Client: An isoleucine on a helix marks this site on the killer toxin Kp4 domain-containing protein from leotiomyceta, whose sequence here may cover just one domain. My binder is an antibody Fv.

Target: MKPTTILTALALGLTTPLALAKNCNGSLHYCGRGLLNKGNYYDQIVTALSEKGQTVDDIHIHESLFYCKSNGDITFQSYCAAGCEGGGAGNSDYCG

Starting design: VH: EVTLKESGPALVKPTQTLTLTCTFSGFSLSTSGEGLGWIRQPPGKALEWLANIVNSDRKYYNPSLKNRLTISKDTSKNQVVLTMTNMDPVDTATYYCARLALTGKAVWGQGTMVTVSS VL: DIQMTQSPSSLSASVGDRVTITCLASEDIDFRLAWYQQKPGKAPKLLIYAASYLASGVPSRFSGSGSGTDYTLTISSLQPEDFATYYCQQFTVRSVTFGGGTKVEIK

Co-folded model of the target and the binder:
């Protein structure tokens, strides 16, 4: 369905539409967990961690804090060794 | 190498305030994402969490004890202080400090026994 | 506040037995769970972090599994040095909760 080769499932007006990744809101901070739920941020997260010399594993991917730029791209801010916490709708996430 | 050591009185009288200090090395609470917590264990009983403090100076307390607890840090001295008011014999326990980490890098101090009795 | 229900509270087993200890969280804790071993007079020792990752220096006979609210520690072949009390811990910076402990004794 996301692959372009599978557009054949449209009998009832359904292509199985790919869920569109939504950009993070500019100027907010996000936990990696939140970015993964929001859109296709996995590769960008891995790149951001690698560029800052961070361990790239499931814990650092989910529990790091990222800044969302106005264009929807992210930059690494910090690893939250004690956990990254959601800030609620419309609010920045934070290191715990 | 990360090390933590608890210090404070071994004996406290009922109603007095307990002050415990955790002195640590091998990491800094000035580093974003770092934190330290206090846990206690009454003799023969389960572990009970007391409080956490993180580099941003956010503080978190066990809700059942929060009116009695104060946690603070001095990052220049690598120390964290726990204060617990109105001590009672049921508060007799070994008190631990520990580096907070979701990874395998969590480290505990050896603990300090505090007895509360007349 | 998250409650951790650990079971059993104690068990008796022989060397070589497979031992299973469970923890149930009152809400989804998303793998934020650790297992500790504690021997009398000693601080707890980390065995498993993030539900399934083996801590450094811990023998491979220890393993952790589970997700959501249900988590399990397994000792595949119990050794004499494994007789201890075991605790699960859910961990966020806002709240830390320990299970009630499981005392593993020689049968």
């Amino acid at each position: 369905m996301k692959p372009t080769t599978i557009l054949t499932a449209l009998a009832l007006g359904l292509t199985t539409p790919l869920a569109l990744a939504k950009n993070c809101n500019g100027s907010l901070h996000y936990c990696g967990r939140g970015l993964l739920n929001k859109g296709n941020y996995y590769d960008q997260i891995v790149t951001a961690l690698s560029e800052k010399g961070q361990t790239v594993d499931d814990i650092h991917i989910h529990e790091s804090l990222f800044y969302c730029k106005s264009n929807g791209d992210i930059t690494f801010q910090s690893y939250c060794a004690a956990g990254c916490e959601g800030g609620g709708a419309g609010n920045s996430d934070y290191c715990g | 190498e990360v090390t933590l050591k608890e210090s404070g009185p071994a004996l406290v009288k009922p109603t007095q305030t307990l002050t415990l200090t955790c002195t640590f090395s091998g990491f800094s609470l000035s580093t974003s994402g770092e934190g330290l917590g206090w846990i206690r264990q009454p003799p023969g009983k389960a572990l009970e969490w007391l409080a956490n403090i993180v580099n941003s100076d956010r503080k978190y307390y066990n809700p059942s004890l929060k009116n009695r607890l104060t946690i603070s840090k001095d990052t220049s001295k690598n120390q964290v202080v726990l204060t617990m008011t109105n001590m009672d014999p049921v508060d007799t326990a070994t008190y631990y400090c520990a580096r907070l980490a979701l990874t395998g890098k969590a480290v505990w101090g050896q603990g300090t026994m505090v007895t509360v009795s007349s | 506040d998250i409650q951790m229900t650990q079971s059993p509270s104690s068990l008796s087993a022989s060397v070589g037995d497979r031992v299973t200890i469970t923890c149930l969280a009152s809400e989804d804790i998303d793998f934020r769970l650790a297992w500790y071993q504690q021997k009398p007079g000693k601080a707890p020792k980390l065995l498993i972090y993030a539900a399934s990752y083996l801590a450094s220096g811990v023998p491979s006979r220890f393993s952790g599994s589970g997700s959501g609210t249900d988590y399990t520690l397994t000792i595949s072949s119990l050794q004499p040095e494994d007789f201890a009390t075991y605790y699960c811990q859910q961990f966020t910076v806002r709240s830390v909760t320990f299970g009630g402990g499981t005392k593993v004794e020689i049968k």

Consultant: Every structure and outcome here comes from computation, with nothing measured in the laboratory. HC and LC mark the binder's heavy and light chains, and numbering is sequential along each chain.

Client: LC Phe91 rests against target Ala82. Does the LC F91L variant show enhanced affinity over the starting design?

Consultant: No, predicted affinity is diminished, and the start remains the running best. No reliable pose emerges, but leucine may cover the alanine less well than a flat ring.

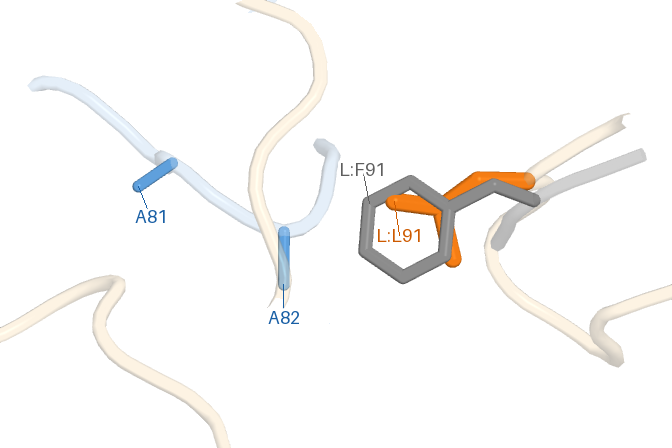
LC F91L is shown near target Ala81 and Ala82, with the old side chain gray, the new one orange and target residues blue. Here and below, any dashes link polar atoms that lie close in one sampled model; the text counts only contacts that most of the models share.

Client: LC Asp30 forms a salt bridge with target Arg33. Evaluate the effect of LC D30Y on affinity.

Consultant: Computed affinity decreases. The binder's placement becomes uncertain, and losing the negative charge opposite the arginine is a likely cause.

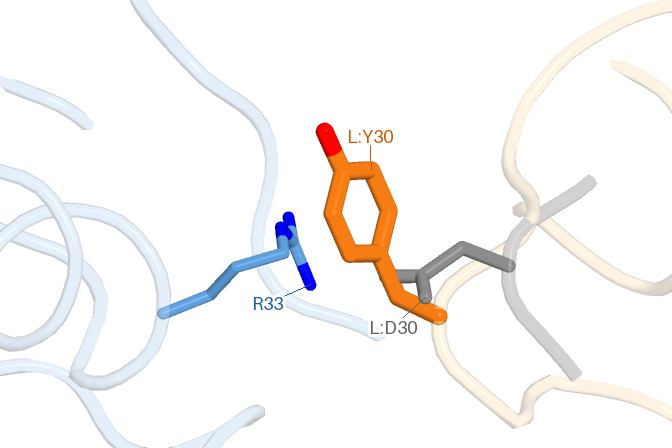
LC D30Y is shown with target Arg33.

Client: HC Thr103 leans on target Ile59. After HC T103D, does the binder attach better?

Consultant: Yes, it is predicted to attach better, and this becomes the running best. Aspartate keeps that contact, and both touches and hydrogen-bonds to target Tyr79. Carboxylates are good acceptors, and this bond probably outweighs LC Val93 losing contact with target Ala82.

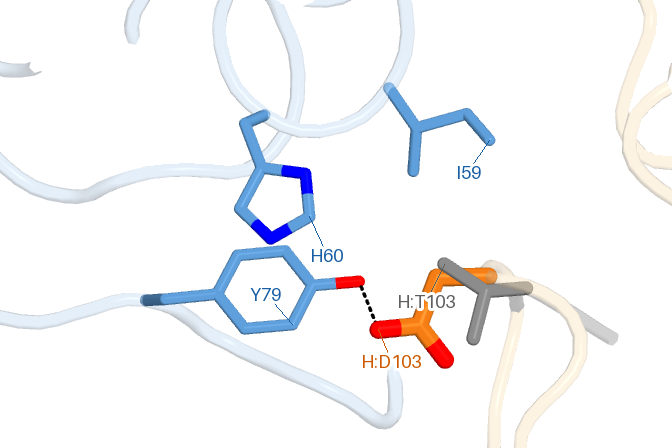
HC T103D is shown with target Ile59, His60 and Tyr79.

Client: HC Tyr60 only grazes target Gly96. Does HC Y60E compromise binding relative to the running best?

Consultant: Yes, it compromises predicted binding. Glutamate finds no stable partner, HC Leu100 loses its packing against target Ala82, and LC Arg94 loses its salt bridge to target Glu85. Added negative charge may be unwelcome near the end of the target chain.

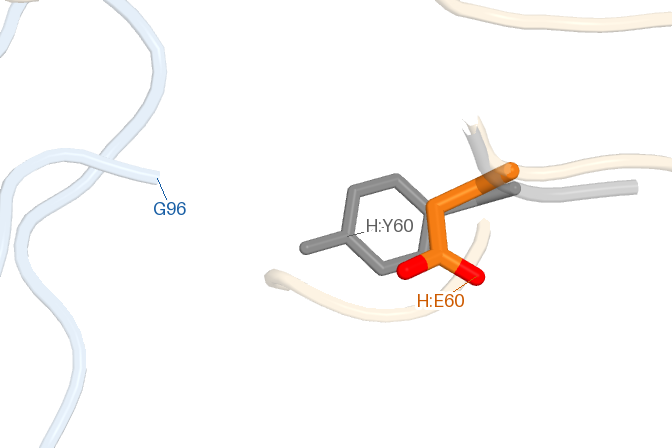
HC Y60E is shown with target Gly96.

Client: LC Arg32 sits near the like-charged target Arg33, forms salt bridges with target Glu63 and Glu85, and hydrogen-bonds to the backbone of target Cys84. Does LC R32S enhance affinity?

Consultant: No, modelled affinity is greatly diminished. There is no dependable pose, but serine is presumably too short to replace those interactions, and it lacks the charge.

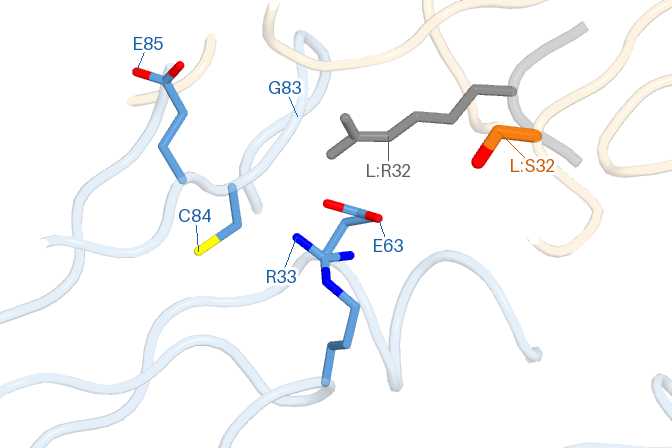
LC R32S is shown with target Arg33, Glu63, Gly83, Cys84 and Glu85.

Client: HC Ser32 lightly brushes target Ser78, Tyr79 and Cys95. What does HC S32T do to affinity?

Consultant: Predicted affinity increases, so the mutation joins HC T103D in the running best. Threonine settles against target Ser78 and Cys95. Its extra methyl group probably fills a small gap.

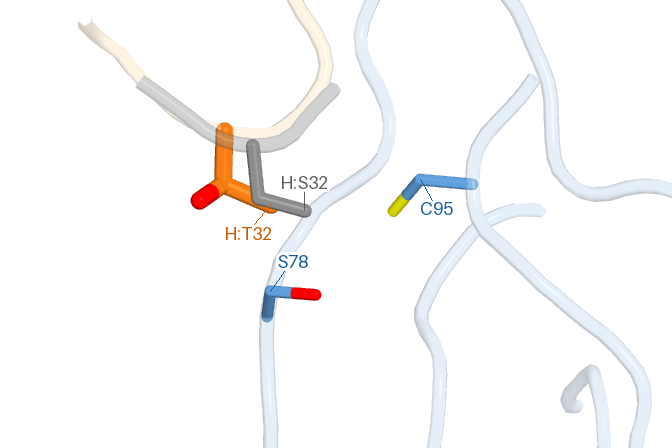
HC S32T is shown with target Ser78 and Cys95.

Client: HC Gly33 makes backbone-to-backbone hydrogen bonds with target Ala81 and Ala82. Does the binder attach better after HC G33H?

Consultant: No, it is expected to attach far less well. Histidine keeps those bonds, adds one to target Ser78 and presses against target Cys95. However, HC Thr32 loses that cysteine contact, and HC Tyr60 loses a hydrogen bond to the backbone of target Gly96. Crowding may cost more than the new contacts repay.

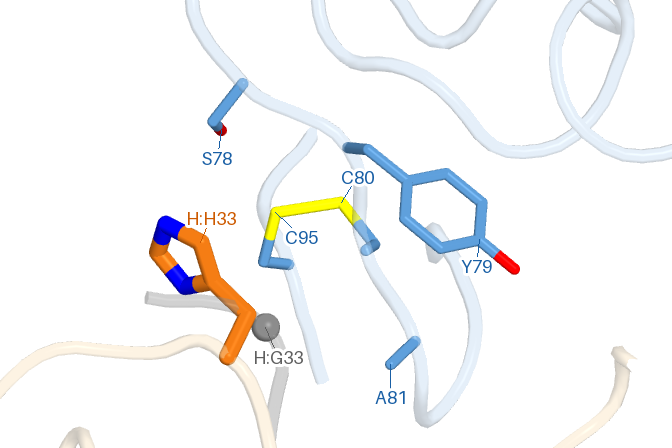
HC G33H is shown with target Ser78, Tyr79, Cys80, Ala81 and Cys95.

Client: HC Val54 lies against target Gly96. Does HC V54Y compromise binding?

Consultant: No, it is a predicted improvement and is carried into the running best. Tyrosine spans target Ala82 and Gly96, while HC Ser56 replaces HC Tyr60 in bonding to that glycine's backbone. LC Arg32 loses its salt bridge to target Glu85 but gains packing with target Arg33, as LC Arg94 does with target Glu85. The ring's broader coverage plausibly helps, though these other shifts may contribute.

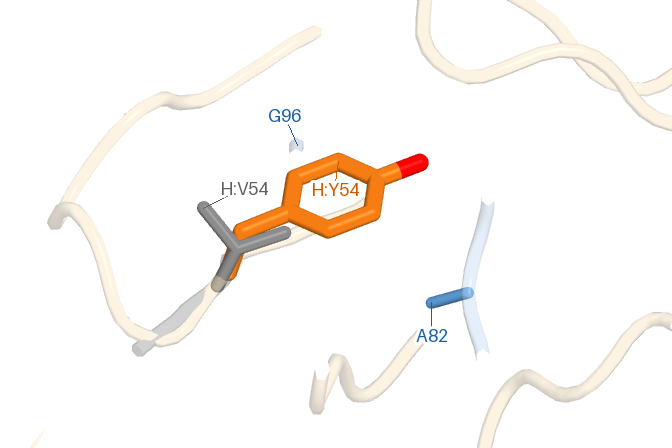
HC V54Y is shown with target Ala82 and Gly96.

Client: HC Asp103 contacts target Ile59 and Tyr79, hydrogen-bonding to the latter. Does the HC D103V variant show enhanced affinity?

Consultant: No, computed affinity falls sharply. Valine keeps only the isoleucine contact. HC Leu102 gains packing, but hydrogen bonds disappear between HC Gly33 and target Ala81, and between HC Arg58 and target Cys95. Together with the threonine result, this suggests the position needs a polar group that reaches target Tyr79.

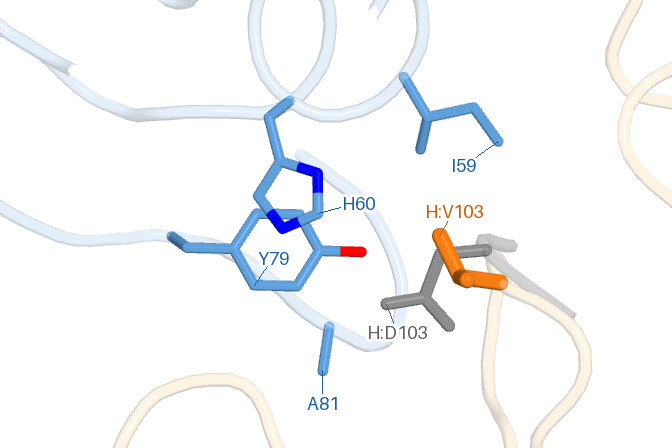
HC D103V is shown with target Ile59, His60, Tyr79 and Ala81.

Client: LC Tyr53 lies across target Asp58 and Ile59 and hydrogen-bonds to the aspartate. Evaluate the effect of LC Y53N.

Consultant: Predicted affinity decreases steeply, with no trustworthy pose. Small, polar asparagine may be unable to cover this part of the helix.

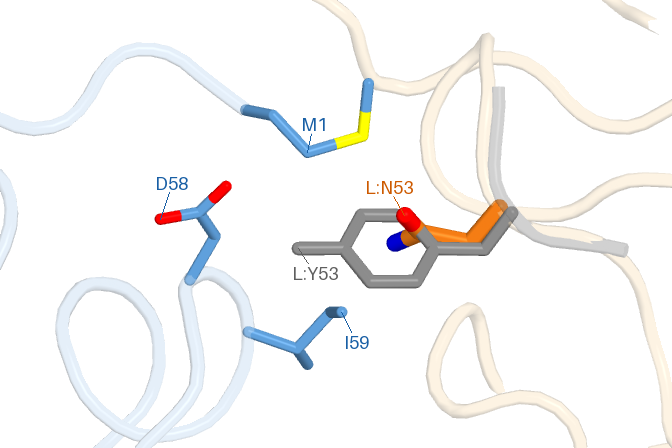
LC Y53N is laid onto the earlier design's pose, beside target Met1, Asp58 and Ile59.

Client: If LC Y53L replaces that same tyrosine at the helix, does the binder attach better?

Consultant: No, it is predicted to attach about as before, and the running best keeps tyrosine. Leucine merely skims target Ile59. The hydrogen bond therefore seems dispensable, and hydrophobic bulk may matter more.

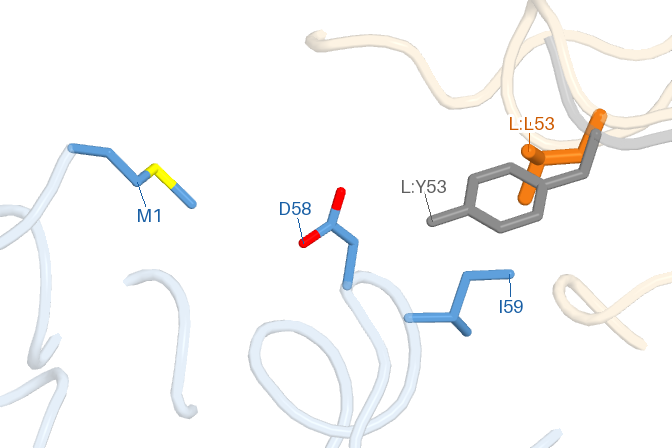
LC Y53L is shown with target Met1, Asp58 and Ile59.

Client: Does LC Y53K, again replacing the tyrosine against target Asp58 and Ile59, compromise binding?

Consultant: Yes, it severely compromises modelled binding. Lysine forms a salt bridge with target Asp58 and contacts target Ile59, while LC Arg32 loses its packing with target Arg33. The contacts alone do not explain the drop. Since leucine is tolerated and asparagine is not, shielding a strongly polar group from water may be costly here.

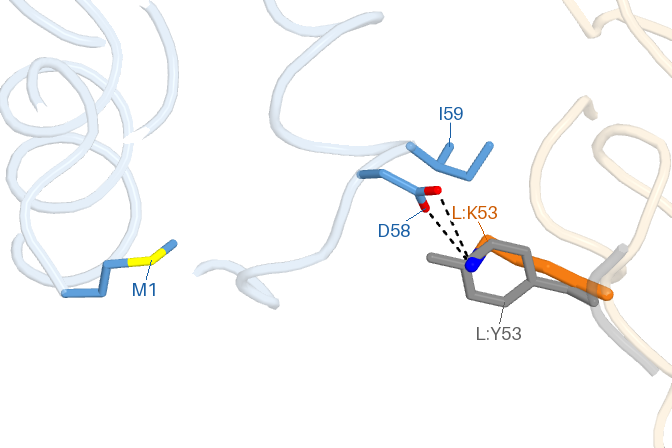
LC Y53K is shown with target Met1, Asp58 and Ile59.

Client: HC Leu100 now has only glancing contact with target Ala81 and Ala82. Does HC L100W enhance affinity?

Consultant: No, expected affinity is much diminished. Tryptophan touches those alanines just as faintly, and packing is lost between LC Arg32 and target Arg33, and between LC Tyr53 and target Ile59. The large ring may nudge the light chain out of position.

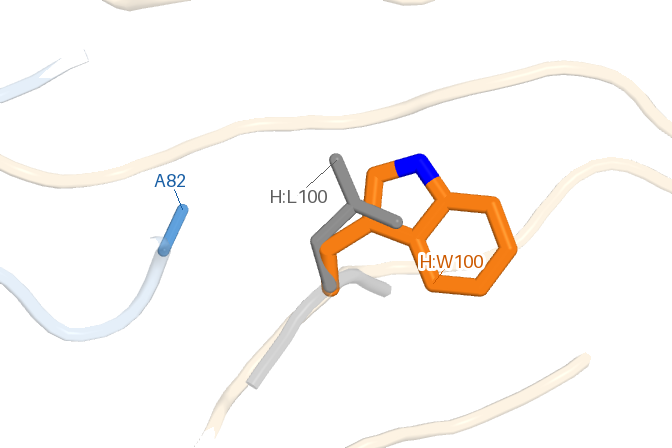
HC L100W is shown with target Ala82.

Client: LC Ala50 nestles against target Ile59. How does LC A50F affect affinity?

Consultant: Computed affinity decreases greatly. The complex cannot be placed reliably, but a phenyl ring probably overfills a space suited to a methyl group.

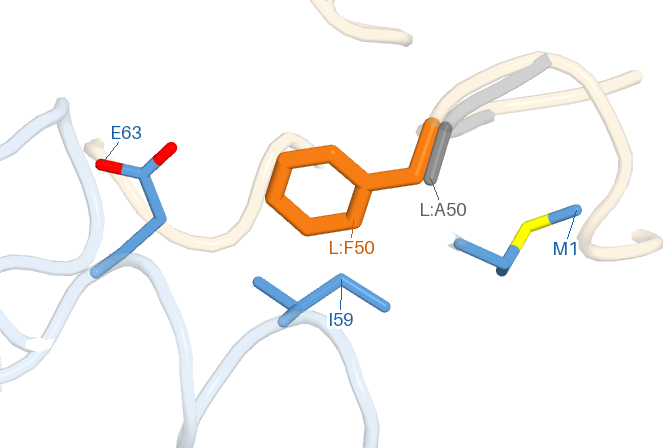
LC A50F is laid onto the earlier design's pose, beside target Met1, Ile59 and Glu63.

Client: LC Arg94 runs alongside target Glu85. After LC R94K, does the binder attach better?

Consultant: No, predicted attachment is about as before, so arginine stays. Lysine makes the same contact, suggesting that either long, positive side chain serves.

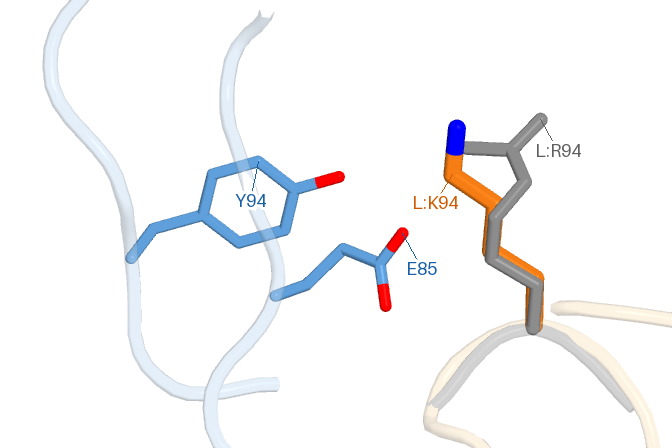
LC R94K is shown with target Glu85 and Tyr94.

Client: Which design ranks best overall?

Consultant: The variant with HC S32T+V54Y+T103D. Its predicted binding is far better than the start's, and its interface is modelled with confidence.

Final design: VH: EVTLKESGPALVKPTQTLTLTCTFSGFSLSTTGEGLGWIRQPPGKALEWLANIYNSDRKYYNPSLKNRLTISKDTSKNQVVLTMTNMDPVDTATYYCARLALDGKAVWGQGTMVTVSS VL: DIQMTQSPSSLSASVGDRVTITCLASEDIDFRLAWYQQKPGKAPKLLIYAASYLASGVPSRFSGSGSGTDYTLTISSLQPEDFATYYCQQFTVRSVTFGGGTKVEIK

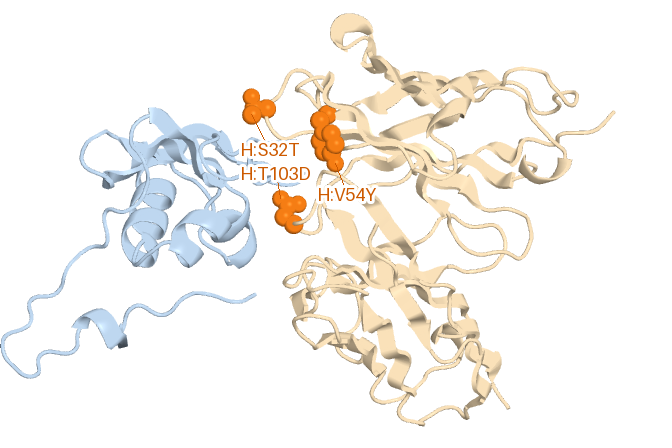
The whole final complex shows the target in pale blue, the binder in pale orange and the side chains that differ from the start as orange spheres.

Client: What does this target want from a binder?

Consultant: Around target Ile59, the predictions favor a small alanine at LC 50, tyrosine or leucine at LC 53, and an aspartate at HC 103 that also bonds to target Tyr79. Along target Ala81 and Ala82, they favor backbone pairing through HC Gly33, with HC Leu102 also bonding there, and aromatic cover from LC Phe91 and HC Tyr54. That tyrosine also reaches target Gly96, while the compact HC Thr32 fits against target Cys95.

They also favor LC Asp30 opposite target Lys2 and Arg33, and either arginine or lysine at LC 94 beside target Glu85. Arginine is much preferred to serine at LC 32, although its initial salt bridges are absent from the final model.

They disfavor extra bulk at HC 33, HC 100 and LC 50, asparagine or lysine at LC 53, valine at HC 103, and glutamate at HC 60. An added hydrogen bond or salt bridge does not guarantee stronger predicted binding, probably because the whole side chain has to suit its surroundings.